Nanobody substitutions against an Enterococcus SseB C-terminal domain protein

The target was the enhanced serine sensitivity protein SseB C-terminal domain-containing protein from Enterococcus, possibly a single domain of it: MSIGIPREYPEFFVDKCKKIFKKETKINKAFLLQMVRKNLQKSYLLVIDSKDEDQILPYVSISNKVQKYLGKEDILDIISLNSDFGRNVTKEYNPFYEK

The starting nanobody, numbered sequentially rather than by an antibody scheme, was: QVQLQESGGGLVQAGGSLRLSCAASGTTISNWNMGWYRQAPGKERELVAGINWPGDTYYADSVKSRFTISRDNAKNTVYLQMNSLKPEDTAVYYCAASRGGFFNYDYWGQGTQVTVSS

Modelled complex:
């Protein structure tokens, strides 16, 4: 498994996320990475600093609002920045969105 | 062929506990996104607990602090520990799984009935 900045950065998706997140009072930061699994499956990894990180509904709401700005075959995973994994994968990168 | 089989449902009095199990076959689920849904008669199916592939857990407000989702990779099984059960928790509980994608599950179990009597 490898994780890093997407080789083909999805500028349109990121621009839409910025606009949506600006209206969301609970989102402080967001990072966009890409994960490539051993079987070559790719997914975008959206790492979010949010006030309610352990509740299902905020993450589902974000996914529903932004997934449509990706291709039909694009996979989007969302994780909390406040997890050990989230902190580790983002420490060498800058957020694309910061409140 | 991926299959999910729930077990552990049954009849329990309010205030009691149950542990649901979801045994997976046909793949190793150690790095999958897993969830528990429930559906009461006349209601839509709702997600009550999730565990993502890195191990973070998520809960619906209605079950937070009472339910705990966990994963045992050695047994290829996901659990839902349900404590302080209420009649409102009565539903068919379904296990769901995805290789990737946030709360967009591709595989579903058959369901196990949980009935909480007052």
């Amino acid at each position: 498994m490898s994780i890093g900045i997407p080789r083909e950065y999805p500028e349109f998706f990121v621009d839409k996320c910025k606009k949506i997140f600006k209206k969301e009072t609970k989102i402080n930061k967001a990072f966009l990475l890409q994960m490539v699994r051993k079987n070559l499956q790719k997914s975008y990894l959206l790492v979010i600093d949010s006030k309610d990180e352990d509740q299902i509904l905020p993450y589902v709401s974000i996914s529903n609002k932004v997934q449509k700005y990706l291709g039909k075959e694009d996979i989007l995973d969302i994780i909390s920045l406040n997890s050990d994994f989230g902190r580790n994968v983002t420490k060498e990168y800058n957020p694309f969105y910061e409140k | 062929q991926v299959q999910l089989q729930e077990s552990g449902g049954g009849l329990v009095q309010a205030g009691g506990s149950l542990r649901l199990s979801c045994a997976a076959s046909g793949t190793t689920i150690s790095n999958w996104n897993m969830g528990w849904y429930r559906q009461a008669p006349g209601k839509e199916r709702e997600l009550v607990a999730g565990i993502n592939w890195p191990g973070d857990t998520y809960y619906a407000d209605s079950v937070k602090s009472r339910f705990t989702i966990s994963r045992d990779n050695a047994k290829n099984t996901v659990y839902l520990q349900m404590n302080s059960l209420k009649p409102e928790d009565t539903a068919v509980y379904y296990c769901a799984a995805s290789r990737g994608g946030f709360f967009n599950y591709d595989y579903w179990g058959q369901g196990t009935q949980v009935t909480v009597s007052s």

Nothing was tested at the bench, and all structures and effects on binding were computed.

Y58V, in the binder's CDR2, was predicted to loosen its hold on the target. Neither this design nor the starting one could be placed reliably, so the result was uncertain and no contact explained it.

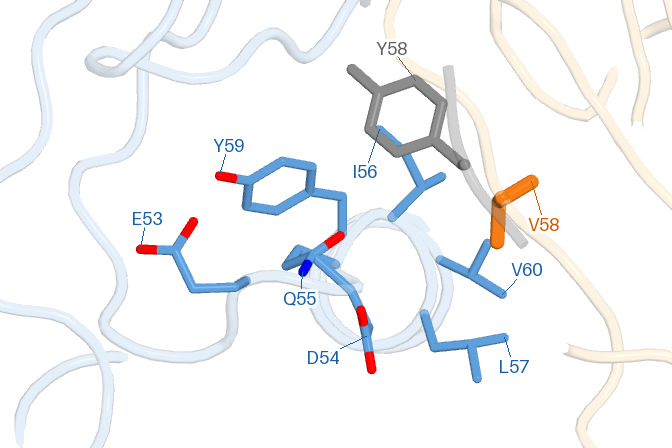
Y58V near target D54, Q55, I56 and Y59, with the old side chain gray, the new one orange and target residues blue. Throughout, dashed lines are the polar contacts of just the one model drawn; a bond that most other predictions lack is treated as absent in the text.

N33E, in CDR1, seemed to leave predicted affinity lower. It replaced a neutral amide with a longer, negatively charged side chain, but the binding mode remained unresolved and the cause unclear.

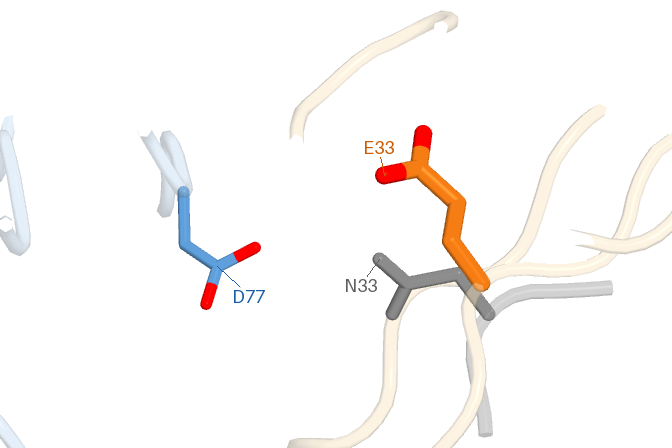
N33E near target D77.

The D56M variant, in CDR2, was improved in modelled binding. Where the parent had no dependable pose, the methionine now lay against target I79, S80, S83 and F85. A flexible, nonpolar chain probably suited this partly hydrophobic patch better than a carboxylate, which is costly to bury. This design became the parent.

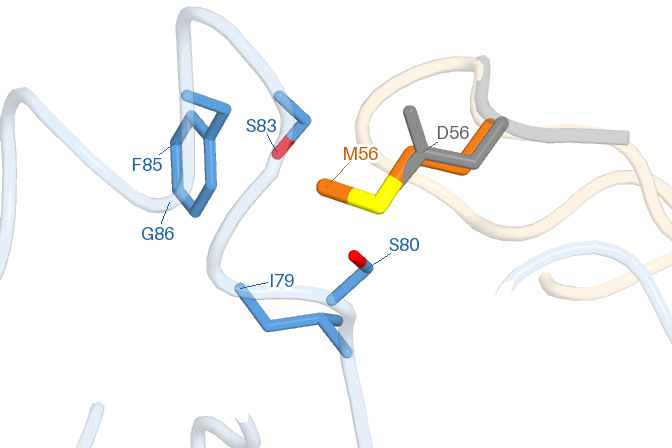
D56M with target I79, S80, S83 and F85.

With F102M in CDR3, the predicted hold tightened. Methionine kept the phenylalanine's packing against target Y59 and its main-chain hydrogen bond with L76, lost a backbone bond to D77, and added contact with I78. Binder P54 also gained packing on target I79, and binder F103 on target Y59. The more pliable side chain may have let both loops settle closer. D56M+F102M became the parent.

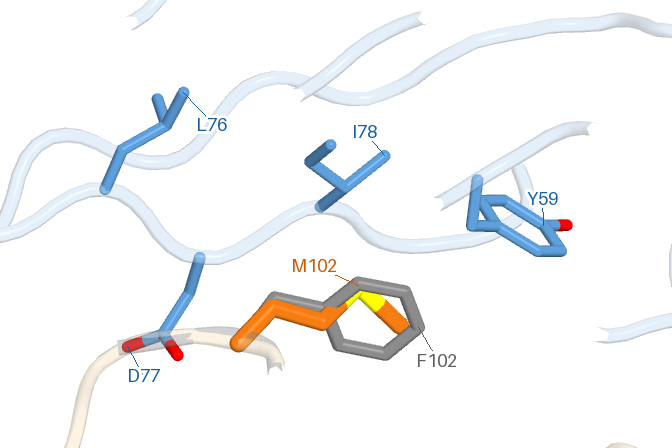
F102M with target Y59, L76, D77 and I78.

N52L, in CDR2, left predicted affinity much lower. Both asparagine and leucine only grazed target I78 and I79. Binder W53 gained contact with target R37, while binder P54 lost its packing on I79. The asparagine may have mattered mainly for shaping the loop.

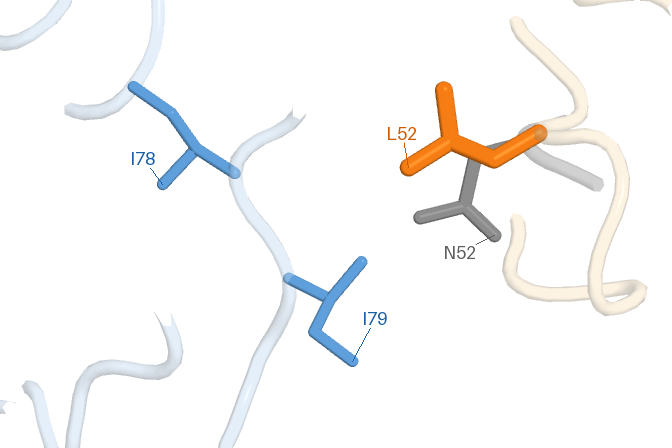
N52L near target I78 and I79.

Modelled binding was impaired in the CDR2 variant Y59W. The binder's tyrosine had formed main-chain hydrogen bonds with target D54 and I56, whereas tryptophan merely brushed Q55 and I56. The larger ring probably disturbed the alignment of the two backbones.

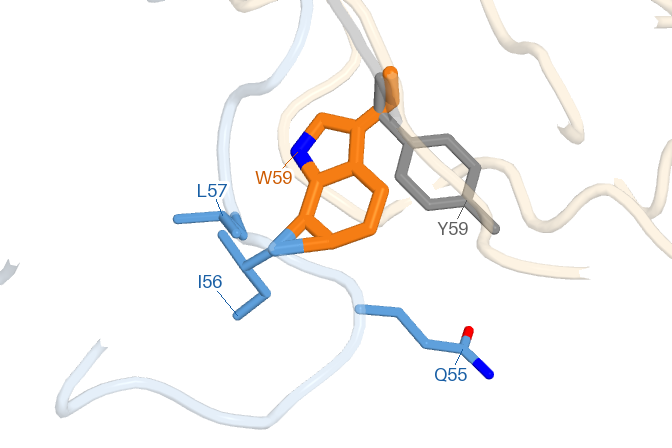
Y59W near target Q55, I56 and L57, with the old binder laid onto the new pose.

G101P, in CDR3, loosened the predicted hold sharply. The glycine's backbone had hydrogen-bonded to target D77, and with proline no reliable pose remained. Proline lacks an amide hydrogen and restricts the backbone, either of which could have been responsible.

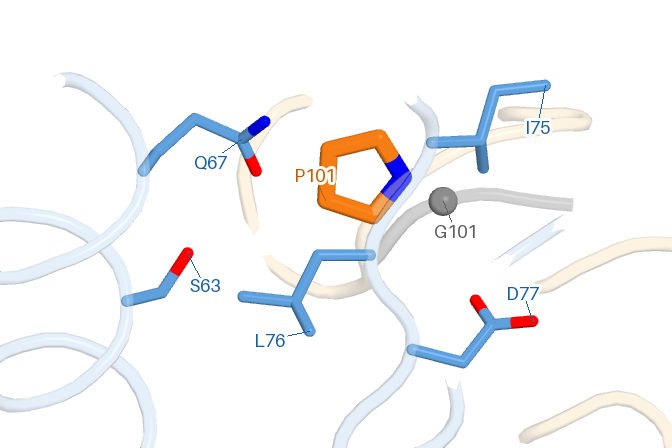
G101P near target I75, L76 and D77.

F103S, also in CDR3, appeared to leave computed affinity far lower. The phenylalanine had rested on Y59 and V60 of a target helix, and serine offered a hydrogen bond to N64 instead. Binder M102 lost its main-chain bond with target L76, and binder Y58 its contact with target D54. The polar contact was apparently a poor exchange for hydrophobic packing.

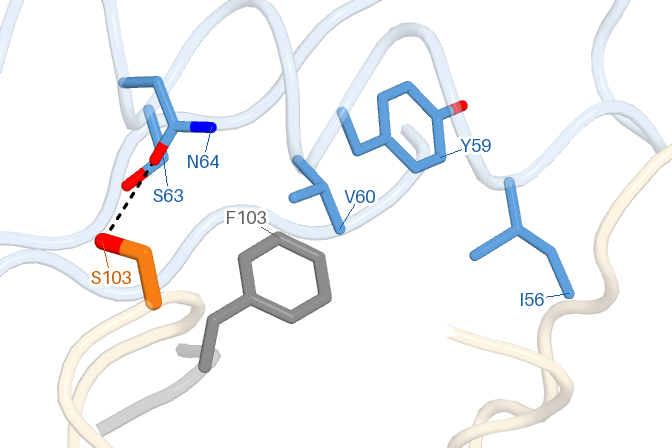
F103S with target Y59, V60 and N64.

The binder's Y59N variant was strongly impaired in predicted binding. Asparagine kept the main-chain bond with target I56 but not the one with D54. Binder Y58 also came off target D54, although M102 gained a backbone bond to D77. As with tryptophan, the side chain seemed to affect how the neighboring backbone met the target.

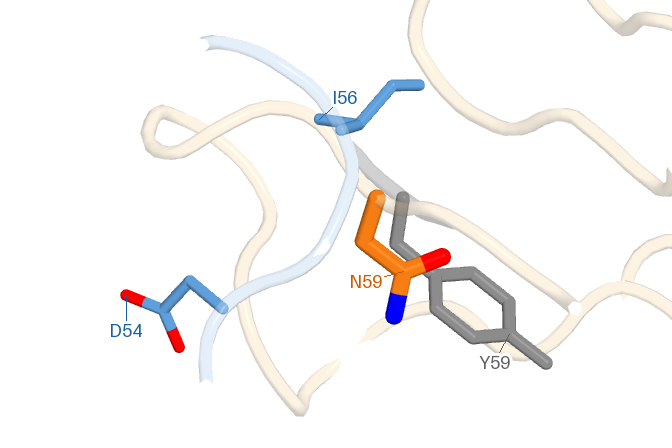
Y59N with target D54 and I56.

With N31S in CDR1, the predicted hold stayed about the same. Serine retained the backbone hydrogen bond to target R37 and added another bond to that residue, while binder Y58 lost contact with target D54. These changes may have offset each other, and the parent was kept.

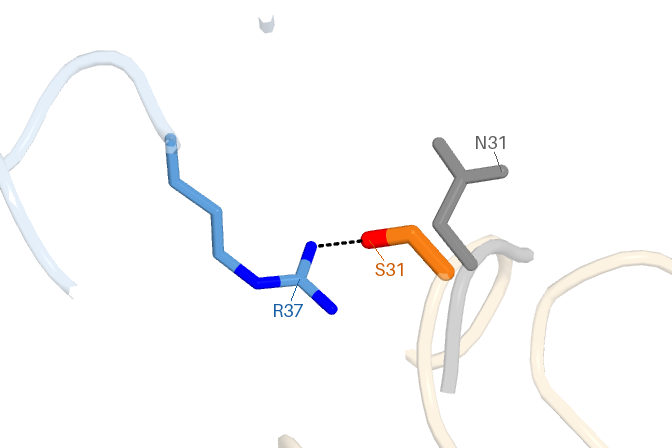
N31S with target R37.

Y59L in the binder left predicted affinity lower. Leucine lost both main-chain bonds and only skimmed target D54, Q55 and I56, and binder Y58 no longer packed on D54. Tyrosine seemed to support this backbone pairing better than larger, polar or aliphatic replacements.

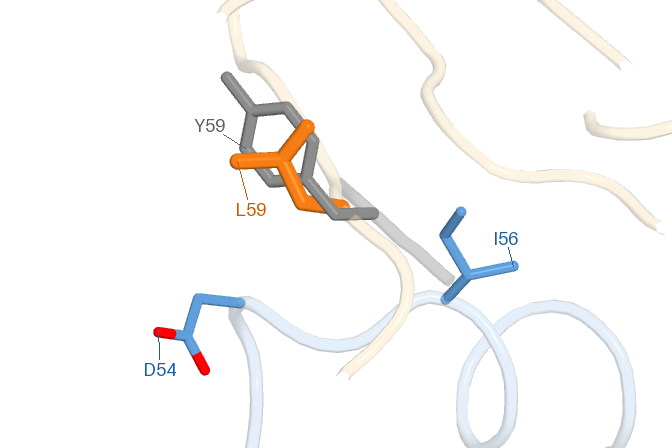
Y59L near target D54 and I56.

In modelled binding, the CDR2 variant P54I was impaired. Isoleucine covered target I79 and F85 just as proline had, and binder M102 gained a backbone bond to D77. However, binder N31 and W53 lost their hydrogen bonds to target R37 and D77 respectively, and binder Y58 left target D54. Proline's rigidity may have kept the surrounding residues in place.

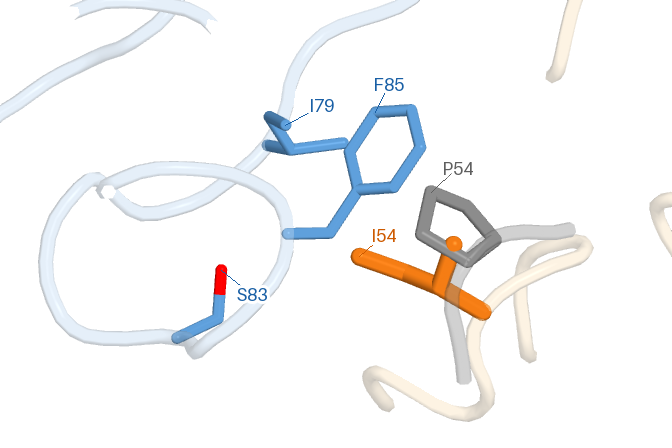
P54I with target I79, S83 and F85.

N33D, in CDR1, greatly loosened the predicted hold. The parent's asparagine hydrogen-bonded to target D77, and the aspartate design could not be placed with confidence. Swapping a hydrogen-bond donor for a negative charge beside another carboxylate was probably repulsive, which would also fit the earlier N33E result.

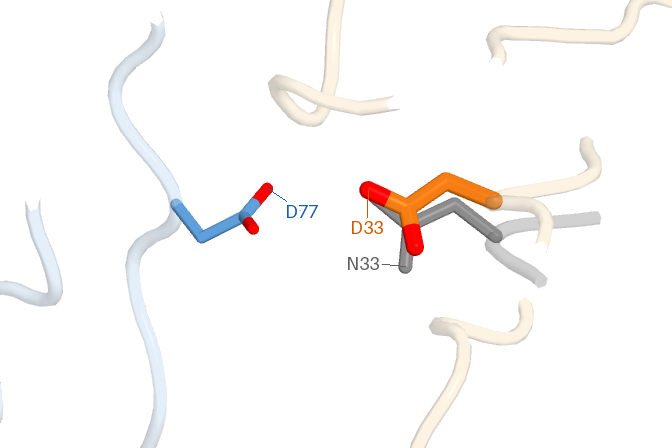
N33D near target D77.

Y58K, in CDR2, seemed to leave computed affinity much lower. The tyrosine had packed against target D54, and lysine gave no trustworthy pose. A positive charge might have seemed a match for that aspartate, but without a pose the loss could not be traced to any contact.

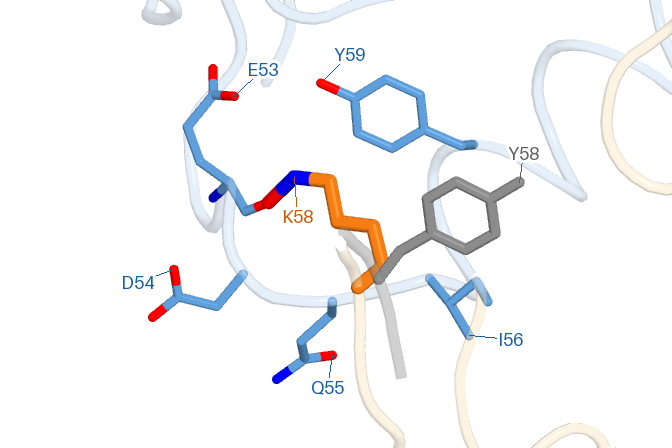
Y58K near target E53, D54, I56 and Y59.

The CDR3 variant G101Y was severely impaired in predicted binding. The glycine's backbone bond to target D77 gave way to an unresolved pose. Tyrosine, unlike proline, has an amide hydrogen, so the two results together suggested a need for glycine's small size or backbone freedom.

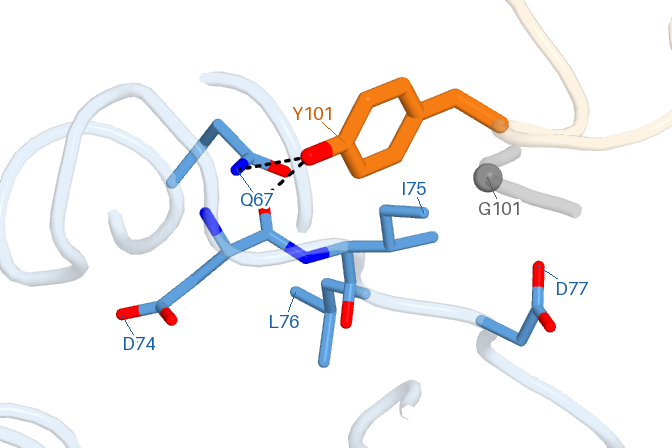
G101Y near target I75, L76 and D77.

With Y58L in CDR2, the predicted hold tightened greatly. Tyrosine had packed only on target D54, whereas leucine nestled against D54, Q55, I56 and Y59. Its size and shape probably fitted this spot better than the ring, the charged lysine or the shorter valine, though valine had been tried only in the poorly placed starting design. D56M+Y58L+F102M became the parent.

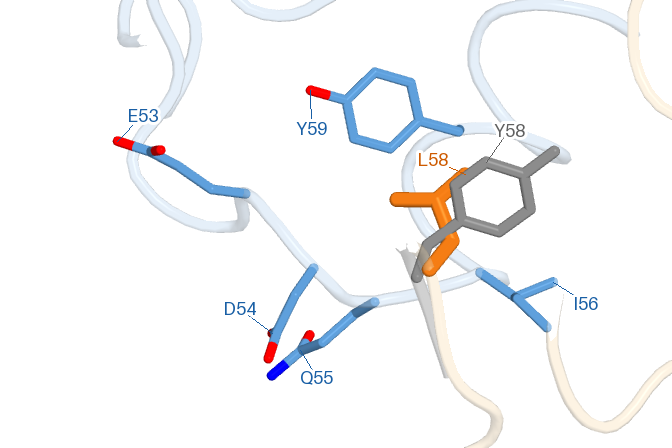
Y58L with target D54, Q55, I56 and Y59.

M102F, restoring the original CDR3 residue, left predicted affinity far lower. Phenylalanine kept the packing on target Y59 and I78 and the main-chain bond with L76, but lacked methionine's packing on D77. That difference alone hardly explained so large a drop, although the result agreed with the earlier preference for methionine.

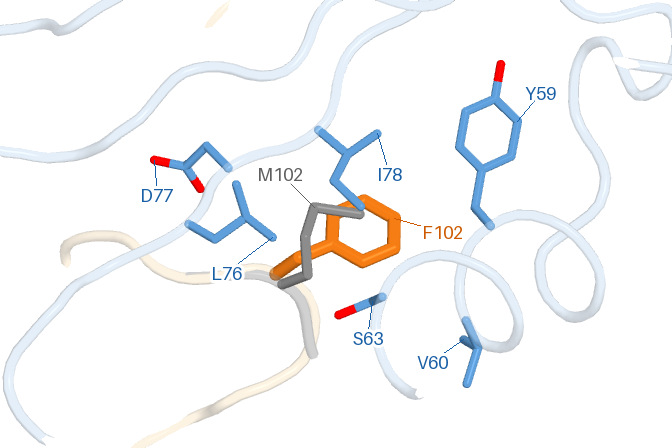
M102F with target Y59, L76, D77 and I78.

The best design overall was D56M+Y58L+F102M, which had a confidently modelled interface and was predicted to bind far better than the start. Its sequence was: QVQLQESGGGLVQAGGSLRLSCAASGTTISNWNMGWYRQAPGKERELVAGINWPGMTLYADSVKSRFTISRDNAKNTVYLQMNSLKPEDTAVYYCAASRGGMFNYDYWGQGTQVTVSS

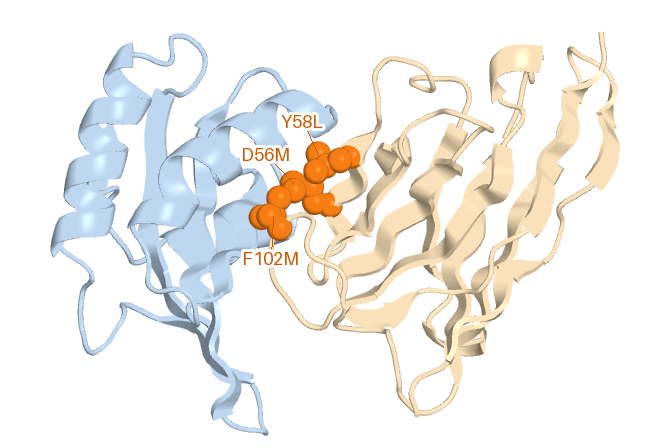
The whole final complex, with the target pale blue, the binder pale orange and the side chains that differ from the start as orange spheres.

The predictions favored nonpolar side chains gathered around the target's Y59. These were methionine at binder 56, which also reached target I79 and S80, leucine at 58, methionine at 102 and phenylalanine at 103, which also covered target V60. Binder P54 packed on target F85, and W53 on target M1, I3, M35, L45 and F85. Framework L47 met target I56 and binder R99 met target R37 and Q41, but positions 47, 53 and 99 were never varied.

On the polar side, the predictions favored hydrogen bonds to target D77 from binder N33, W53 and the backbone of G101. They also favored main-chain pairing of binder Y59 with target D54 and I56, and of binder M102 with target L76. Asparagine or serine served at binder 31 beside target R37, and asparagine was preferred to leucine at 52. The modelled results argued against acidic residues at binder 33 or 56, lysine or valine at 58, phenylalanine at 102, serine at 103, and the replacements tried for the binder's P54, Y59 and G101.